The target is a toxin from Pseudomonadota bacteria, or possibly one domain of it. The site is a mostly helical surface that mixes nonpolar and acidic side chains, and the binder is an antibody Fv made of VH and VL chains.

Target sequence: MKRIRLTPRALQDLDDIADYSLVAWGERQTAQYLADFEKRFQWLAENALLGRSRDEVAPGYRSIRQGSHLIFYVTEGETVVVIGVPHMSRDIEAYFSE

Starting antibody: VH: EVQLVESGGGLVQPGGSLRLSCAASGFTSIFYRSHWVRKAPGKGLEWVARIKGLSGGTRYADSVKGRFTISADTSKNTAYLQMNSLRAEDTAVYYCSRNDLTLGPGLHYWGQGTLVTVSS VL: DIQMTQSPSSLSASVGDRVTITCRASQDISNYLAWYQEKPGKAPKLLIYSADDLQSGVPSRFSGSRSGTDFTLTISSLQPEDFATYYCQQYKGYPWTFGQGTKVEIK

Computed backbone of the complex, before any changes:
């Protein structure tokens, strides 16, 4: 069974998503949006190869959409490492240059 | 079953320090906030501090700012409250609690509390 | 800071009574208001959030309401296990603040 590990950047991205969503949508819709992220991470633990290849960013990177965001990740042995969670409208090259 | 267990309370002289711990078990959400809330003898509940589970962002009540530090070790699923320069008015039962953002607002989970007594 | 003024400080009631507790915010807090129940020797328990939303597992005899900055907790038919101290709490802004509590006693 693969584990999920979140990088410091992914943790900050998710916290920013929570804060933004509370302001933009209120508590009820935010609770559901965040719960759906948790379901998606559980799904990735078993389905990491089904994400879109993102080798143009870095070898082995993949992405999957969740709501209005992209989950970028890589598989390292029995661990799925979530690298970042940018908004889907974000310039991906600029995001990973930071 | 989610459980929060506080530890580290005790008797301390004014000006002294204590570190409280709050170990969580059965809690798996990544979207949470950890809080400390205290109840002084004969008084009501007072919110003390909060730390965000993901980013580690903190907030404090004015009465403890500069003296108390909330922190967390996410690998141990544990939050801490470092209390320095303790005063008699800090005497209270200290509760840790968690808000799970996926369940909505409110402090959903509470420990049973640990007593801190600041007395000469 | 947002002050929460709770009334009454205590009340006596019989099993089966309708009990009403009020809480007033010193400024607008929208619906960012929770109610907690505290029993001796036990941790507080969340009853109501968002002013009128019942927490999972809380009996339907508990209800909340809002009118402007005035908030009400109602117990429609008091039960023996409801004798406790009740607190309102605002979470609109930091620092979060509680009312001073209302003790509900037998008789």
């Amino acid at each position: 069974m693969k584990r999920i590990r979140l990088t410091p950047r992914a943790l900050q991205d998710l916290d920013d998503i929570a804060d933004y969503s509370l302001v933009a949508w209120g508590e009820r819709q935010t609770a559901q949006y965040l719960a759906d992220f948790e379901k998606r991470f559980q799904w990735l633990a078993e389905n990491a190869l089904l994400g879109r290849s993102r080798d143009e960013v870095a070898p082995g990177y993949r992405s999957i959409r969740q709501g209005s965001h992209l989950i970028f990740y890589v598989t390292e042995g029995e661990t799925v490492v979530v690298i970042g969670v940018p908004h889907m409208s974000r310039d991906i090259e600029a995001y990973f240059s930071e | 079953e989610v459980q929060l267990v506080e530890s580290g309370g005790g008797l301390v002289q004014p000006g002294g320090s204590l570190r409280l711990s709050c170990a969580a078990s059965g809690f798996t959400s990544i979207f949470y906030r950890s809080h400390w809330v205290r109840k002084a003898p004969g008084k009501g509940l007072e919110w003390v501090a909060r730390i965000k589970g993901l980013s580690g962002g903190t907030r404090y009540a004015d009465s403890v700012k500069g003296r108390f530090t909330i922190s967390a070790d996410t690998s141990k699923n544990t939050a801490y409250l470092q209390m320095n320069s303790l005063r008699a008015e800090d005497t209270a039962v200290y509760y840790c609690s968690r808000n799970d953002l996926t369940l909505g607002p409110g402090l959903h989970y509470w420990g049973q509390g640990t007593l801190v007594t600041v007395s000469s | 800071d947002i002050q929460m003024t709770q009334s009454p400080s205590s009340l006596s009631a019989s099993v089966g009574d309708r009990v009403t507790i009020t809480c007033r915010a010193s400024q607008d807090i929208s619906n960012y208001l929770a109610w907690y129940q505290e029993k001796p020797g036990k941790a507080p328990k969340l009853l109501i959030y968002s002013a009128d939303d019942l927490q999972s597992g809380v009996p339907s005899r508990f209800s909340g309401s809002r009118s402007g900055t005035d908030f009400t907790l109602t117990i429609s038919s008091l039960q023996p296990e409801d004798f406790a101290t009740y607190y309102c709490q605002q979470y609109k802004g930091y620092p979060w603040t509680f009312g001073q509590g209302t003790k509900v006693e037998i008789k």

Residues are numbered sequentially along each chain, with no antibody numbering scheme. Nothing here is measured in a lab: every structure and every outcome is computed. Each step makes one substitution in the best design so far, the incumbent, and is compared with it.

## Step 1: VH Lys52 to Asp

Q: VH Lys52, in CDR-H2, lies against the target's Asp15 and forms salt bridges with Asp15 and Asp19. Is Lys52 to Asp bad news for binding?

A: Yes, predicted binding suffers. Both salt bridges vanish, and the new carboxylate sits close to Asp15, probably turning attraction into repulsion. The starting design remains the incumbent.

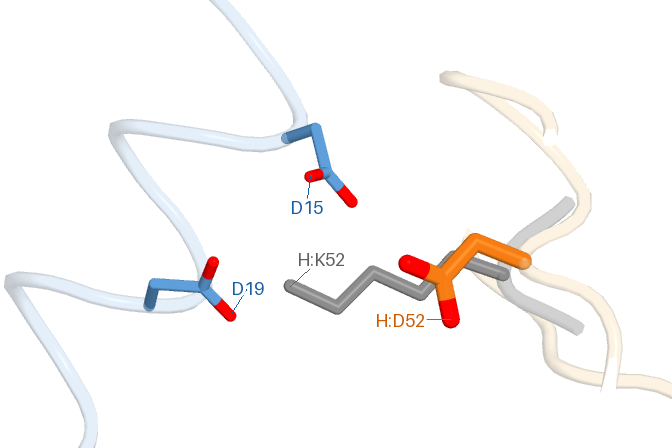
VH Lys52 to Asp near the target's Asp15 and Asp19, with the old side chain gray, the new one orange and target residues blue. In every panel, a dashed line is a polar contact in that particular model; the text follows the consensus of the predictions, so the two can differ.

## Step 2: VH Thr102 to Asn

Q: VH Thr102, in CDR-H3, rests on the target's Leu34 and Ala35. True or false: Thr102 to Asn would impair recognition?

A: True, predicted recognition is badly impaired, and Thr102 stays. The variant cannot be placed on the target with confidence. A polar amide is plausibly a poor substitute for threonine's compact, methyl-bearing branch on this nonpolar patch.

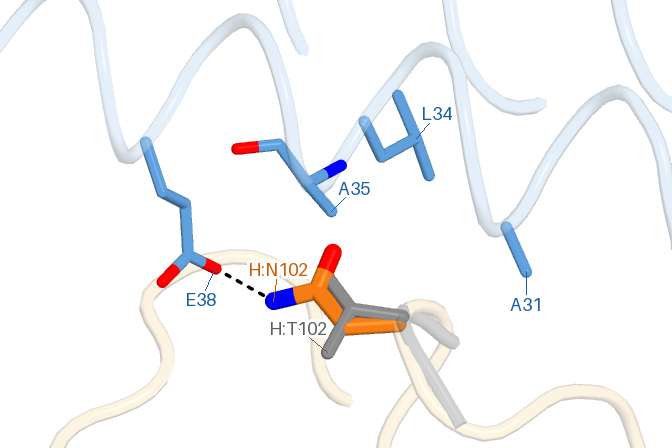
VH Thr102 to Asn, with the target's Ala31, Leu34, Ala35 and Glu38.

## Step 3: VH Phe31 to Asp

Q: VH Phe31, in CDR-H1, nestles among the target's Leu14, Leu34, Phe37 and Glu38. Does Phe31 to Asp gain or lose affinity?

A: It loses a great deal of predicted affinity and is dropped. No reliable binding geometry emerges. The likely trouble is that a largely hydrophobic pocket loses its ring and is offered a negative charge, right beside Glu38.

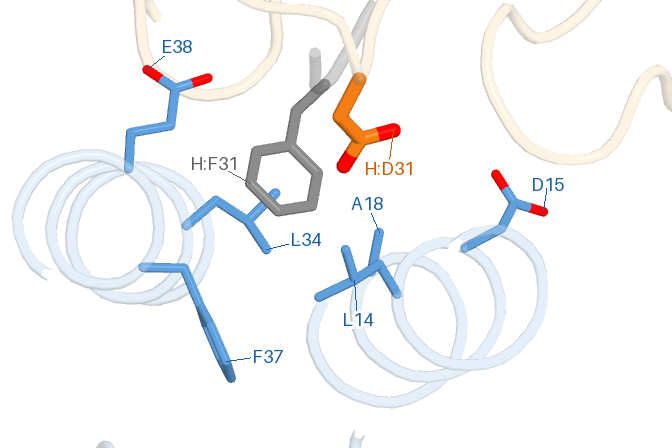
VH Phe31 to Asp, laid onto the earlier design's pose, with the target's Leu14, Leu34, Phe37 and Glu38.

## Step 4: VH Thr102 to Lys

Q: Back at VH Thr102, which touches the target's Leu34 and Ala35, is Thr102 to Lys expected to keep, gain or lose binding?

A: It is likely to lose binding, so the incumbent stands. Lysine keeps both contacts and also reaches the target's Glu38, forming a salt bridge. The contacts alone do not explain the loss, though a long, flexible chain may fit less snugly than threonine.

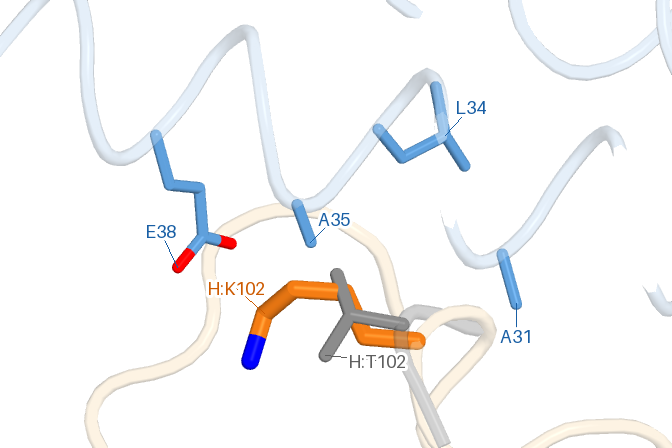
VH Thr102 to Lys, shown with the target's Leu34, Ala35 and Glu38.

## Step 5: VH Phe31 to Leu

Q: The ring of VH Phe31 meets the target's Leu14, Leu34, Phe37 and Glu38. Does Phe31 to Leu leave binding better or worse?

A: Far worse, by prediction, and Phe31 stays. The modelled complex is too uncertain to read contacts from. Since leucine is also hydrophobic, the pocket seems to need something more specific, perhaps the broad, flat shape of the ring.

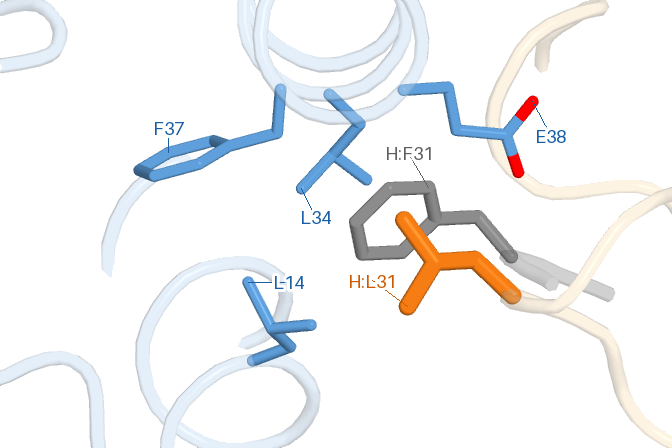
VH Phe31 to Leu among the target's Leu14, Leu34, Phe37 and Glu38.

## Step 6: VH Thr102 to Leu

Q: VH Thr102 sits against the target's nonpolar Leu34 and Ala35. Does Thr102 to Leu spell trouble for binding?

A: Yes, computed binding weakens, and the substitution is discarded. Leucine touches the same two residues, so the contacts offer no explanation. Threonine's size and shape may count for more than extra hydrophobic surface.

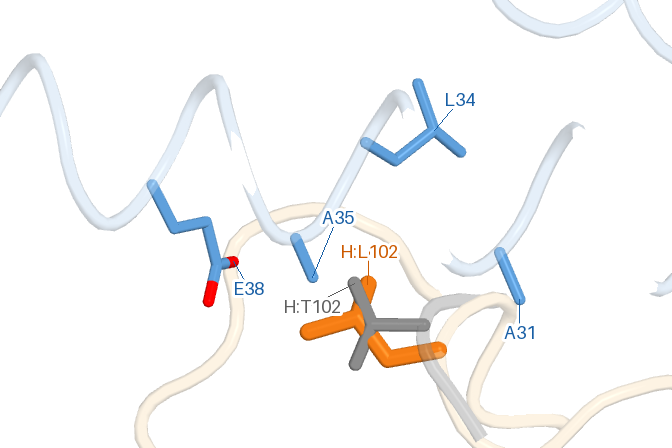
VH Thr102 to Leu beside the target's Ala31, Leu34 and Ala35.

## Step 7: VH Ile30 to Thr

Q: VH Ile30, in CDR-H1, leans on the target's Glu38 and Phe41 and makes a backbone hydrogen bond to Glu38. Ile30 to Thr would impair recognition: true?

A: True, predicted recognition falls sharply, so Ile30 is kept. The backbone bond survives, but the packing against both residues is gone, and a new contact between VL Tyr91 and the target's Glu27 does not compensate. Threonine is probably too short to reach the surrounding surface.

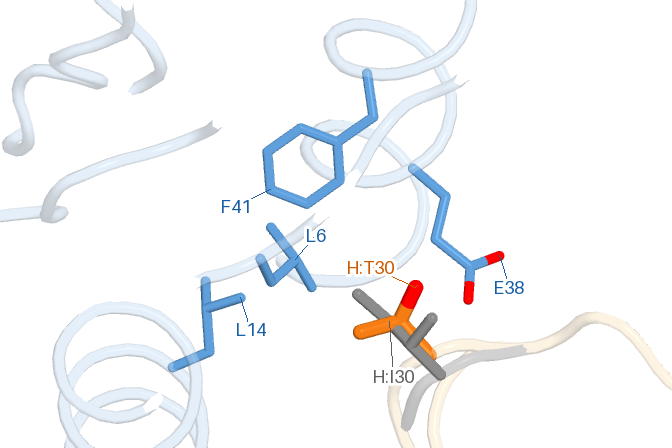
VH Ile30 to Thr, with the target's Leu6, Leu14, Glu38 and Phe41.

## Step 8: VH Ser55 to Thr

Q: VH Ser55, in CDR-H2, touches the target's Asp15 and hydrogen-bonds to it. Does Ser55 to Thr gain or lose affinity against the incumbent?

A: It gains predicted affinity and becomes the new incumbent. Threonine loses the hydrogen bond but stays against Asp15 and also meets the target's Gln12. Its extra methyl group plausibly covers more of the helix, outweighing the lost bond.

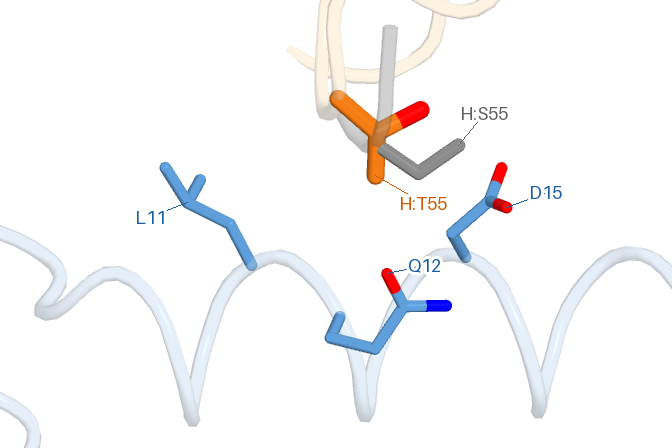
VH Ser55 to Thr next to the target's Leu11, Gln12 and Asp15.

## Step 9: VH Pro105 to Leu

Q: VH Pro105, in CDR-H3, rests against the target's Glu27. Should we expect Pro105 to Leu to keep, gain or lose binding?

A: It is likely to gain binding, and it joins VH Thr55 in the incumbent. Leucine settles against the target's Leu22 while its backbone hydrogen-bonds to Glu27. Both may help: the longer side chain finds a hydrophobic partner, and leucine has the backbone NH that proline lacks.

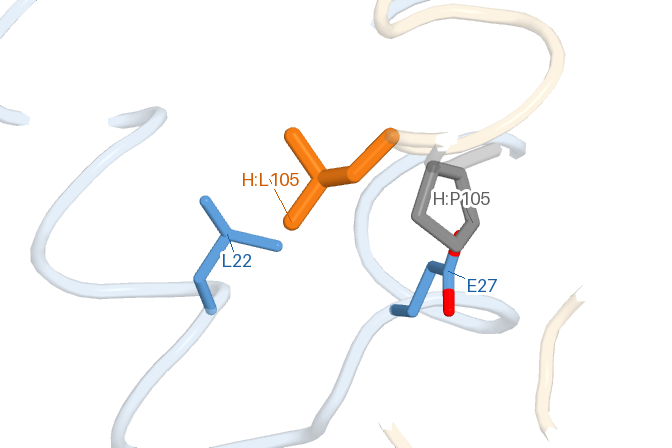
VH Pro105 to Leu, with the target's Leu22 and Glu27.

## Step 10: VH Thr102 to Gly

Q: In the updated incumbent, VH Thr102 still covers the target's Leu34 and Ala35. Is binding better or worse with Thr102 to Gly?

A: Much worse in the model, so Thr102 remains. Glycine loses both contacts and only grazes the target's Ala31. Removing the side chain presumably leaves the patch uncovered and may also loosen the loop.

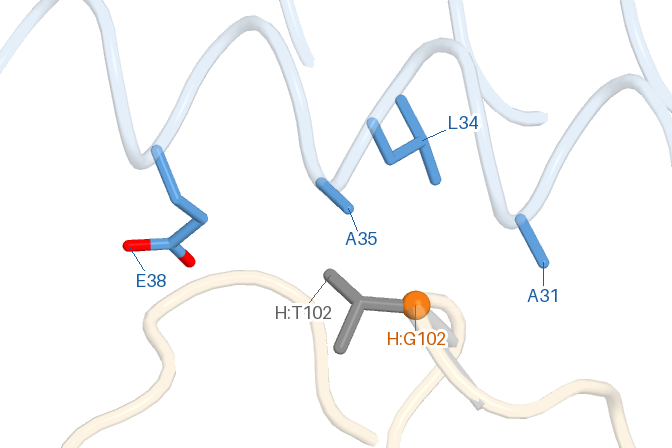
VH Thr102 to Gly near the target's Ala31, Leu34 and Ala35.

## Step 11: VH Phe31 to Ser

Q: VH Phe31 occupies the pocket formed by the target's Leu14, Leu34, Phe37 and Glu38. Is Phe31 to Ser bad news for binding?

A: Yes, predicted binding drops, and the ring stays. Serine hydrogen-bonds to Glu38 through both backbone and side chain, while VH Ile30 picks up packing with Glu38 and VH Leu105 with Glu27. These gains apparently cannot replace the ring's hydrophobic contacts.

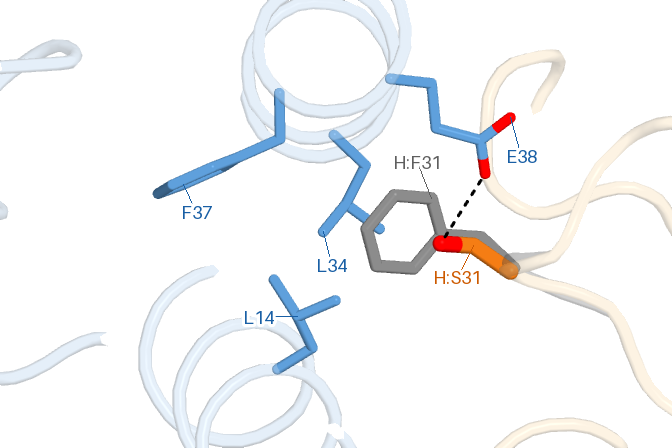
VH Phe31 to Ser, with the target's Leu14, Leu34, Phe37 and Glu38.

## Step 12: VH Lys52 to Arg

Q: VH Lys52 touches the target's Asp15 and pairs its charge with Asp15 and Asp19. True or false: Lys52 to Arg would impair recognition?

A: False, predicted recognition holds steady, and the incumbent is unchanged. Arginine makes the same contacts. Nearby, VH Arg33 loses a salt bridge to Asp15, VH Leu54 and Thr55 gain contact with the target's Leu11, and VH Ile30 with Glu38. Positive charge seems to be what matters at this position.

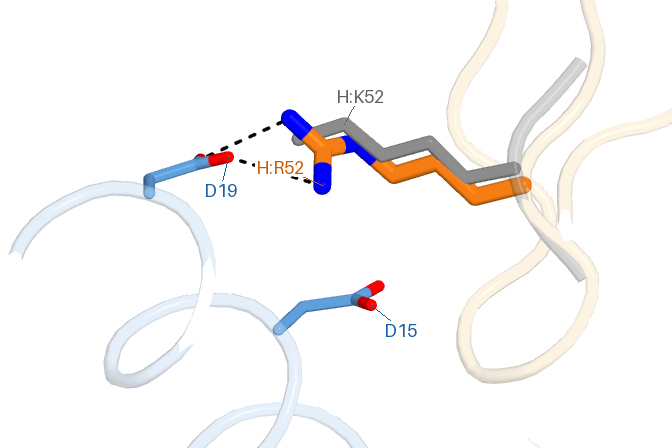
VH Lys52 to Arg facing the target's Asp15 and Asp19.

## Step 13: VL Tyr91 to Ser

Q: In the incumbent, VL Tyr91 of CDR-L3 lies against the target's Glu27 and hydrogen-bonds to it. Does Tyr91 to Ser gain or lose affinity?

A: Neither; computed affinity is conserved, and Tyr91 is retained. Serine makes no lasting contact with the target, but VH Leu105 now rests on Glu27, which may offset the loss.

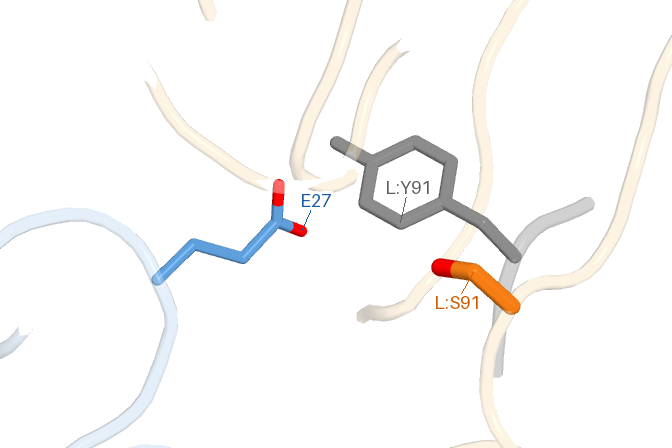
VL Tyr91 to Ser, with the target's Glu27.

## Step 14: VH Arg33 to Lys

Q: VH Arg33, in CDR-H1, forms salt bridges with the target's Asp15 and Asp19 in the incumbent. Is Arg33 to Lys expected to keep, gain or lose binding?

A: It is likely to keep it, so the incumbent holds. Lysine has no consistent target contact, while VH Leu105 gains one with Glu27. Arginine's bridges appear dispensable, perhaps because VH Lys52 already serves both aspartates.

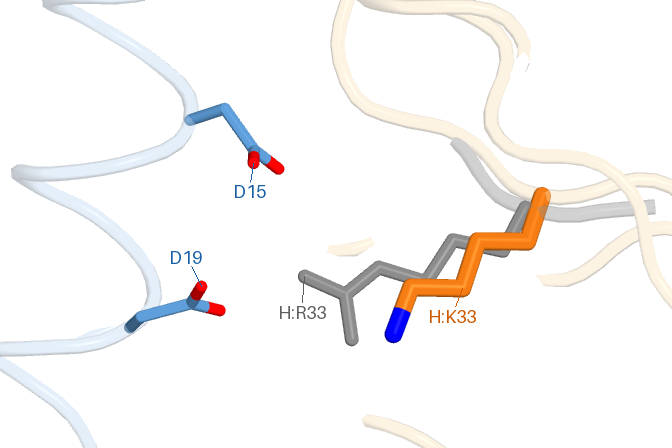
VH Arg33 to Lys near the target's Asp15 and Asp19.

## Step 15: VH Ile30 to His

Q: VH Ile30 now touches the target's Phe41 and keeps its backbone hydrogen bond to Glu38. Does Ile30 to His leave binding better or worse?

A: Neither; predicted binding looks about equal, and Ile30 stays. Histidine gives up Phe41 but lies against the target's Leu6 and Glu38, keeps the backbone bond and adds a side-chain hydrogen bond to Glu38. VH Leu105 also touches Glu27. Unlike threonine, histidine seems large enough to find alternative packing.

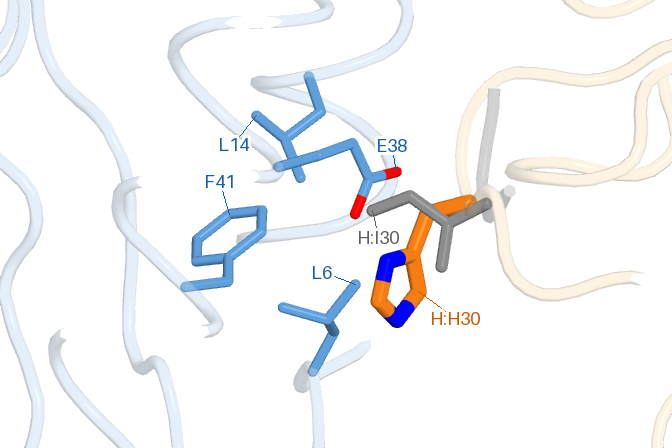
VH Ile30 to His, with the target's Leu6, Leu14, Glu38 and Phe41.

## What this target wants

The best design carries two substitutions, VH Ser55 to Thr and VH Pro105 to Leu. Its modelled interface is confident, and it is predicted to bind far better than the starting antibody.

Final sequence: VH: EVQLVESGGGLVQPGGSLRLSCAASGFTSIFYRSHWVRKAPGKGLEWVARIKGLTGGTRYADSVKGRFTISADTSKNTAYLQMNSLRAEDTAVYYCSRNDLTLGLGLHYWGQGTLVTVSS VL: DIQMTQSPSSLSASVGDRVTITCRASQDISNYLAWYQEKPGKAPKLLIYSADDLQSGVPSRFSGSRSGTDFTLTISSLQPEDFATYYCQQYKGYPWTFGQGTKVEIK

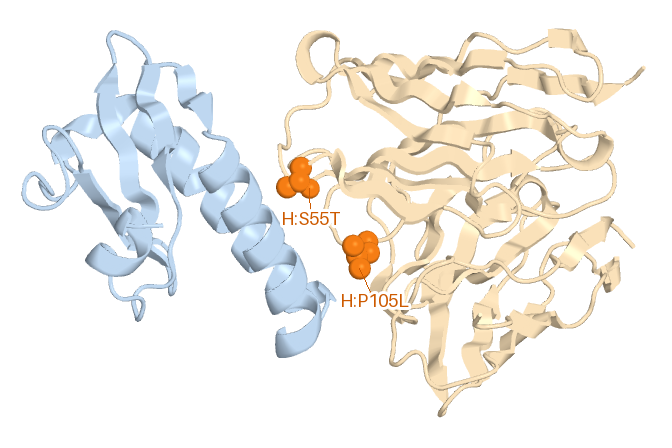
The whole final complex, with the target pale blue, the binder pale orange and the side chains that differ from the start as orange spheres.

The predictions favor a closely fitted core: phenylalanine at VH 31 in the pocket of the target's Leu14, Leu34 and Phe37, and threonine at VH 102 on Leu34 and Ala35. VH 30 needs enough bulk to pack near Glu38, as isoleucine or histidine provides.

Around that core, they favor lysine or arginine at VH 52 facing Asp15 and Asp19, threonine at VH 55 against Gln12 and Asp15, and leucine at VH 105 to reach Leu22 while its backbone bonds to Glu27. VH Arg33 and VL Tyr91 look less critical, each tolerating the one replacement tried.

The predictions argue against a negative charge facing the aspartates, against shrinking VH Ile30, and against replacing VH Phe31 or Thr102, even with hydrophobic leucine. At those two positions, a new hydrogen bond or salt bridge does not appear to make up for a poorer fit.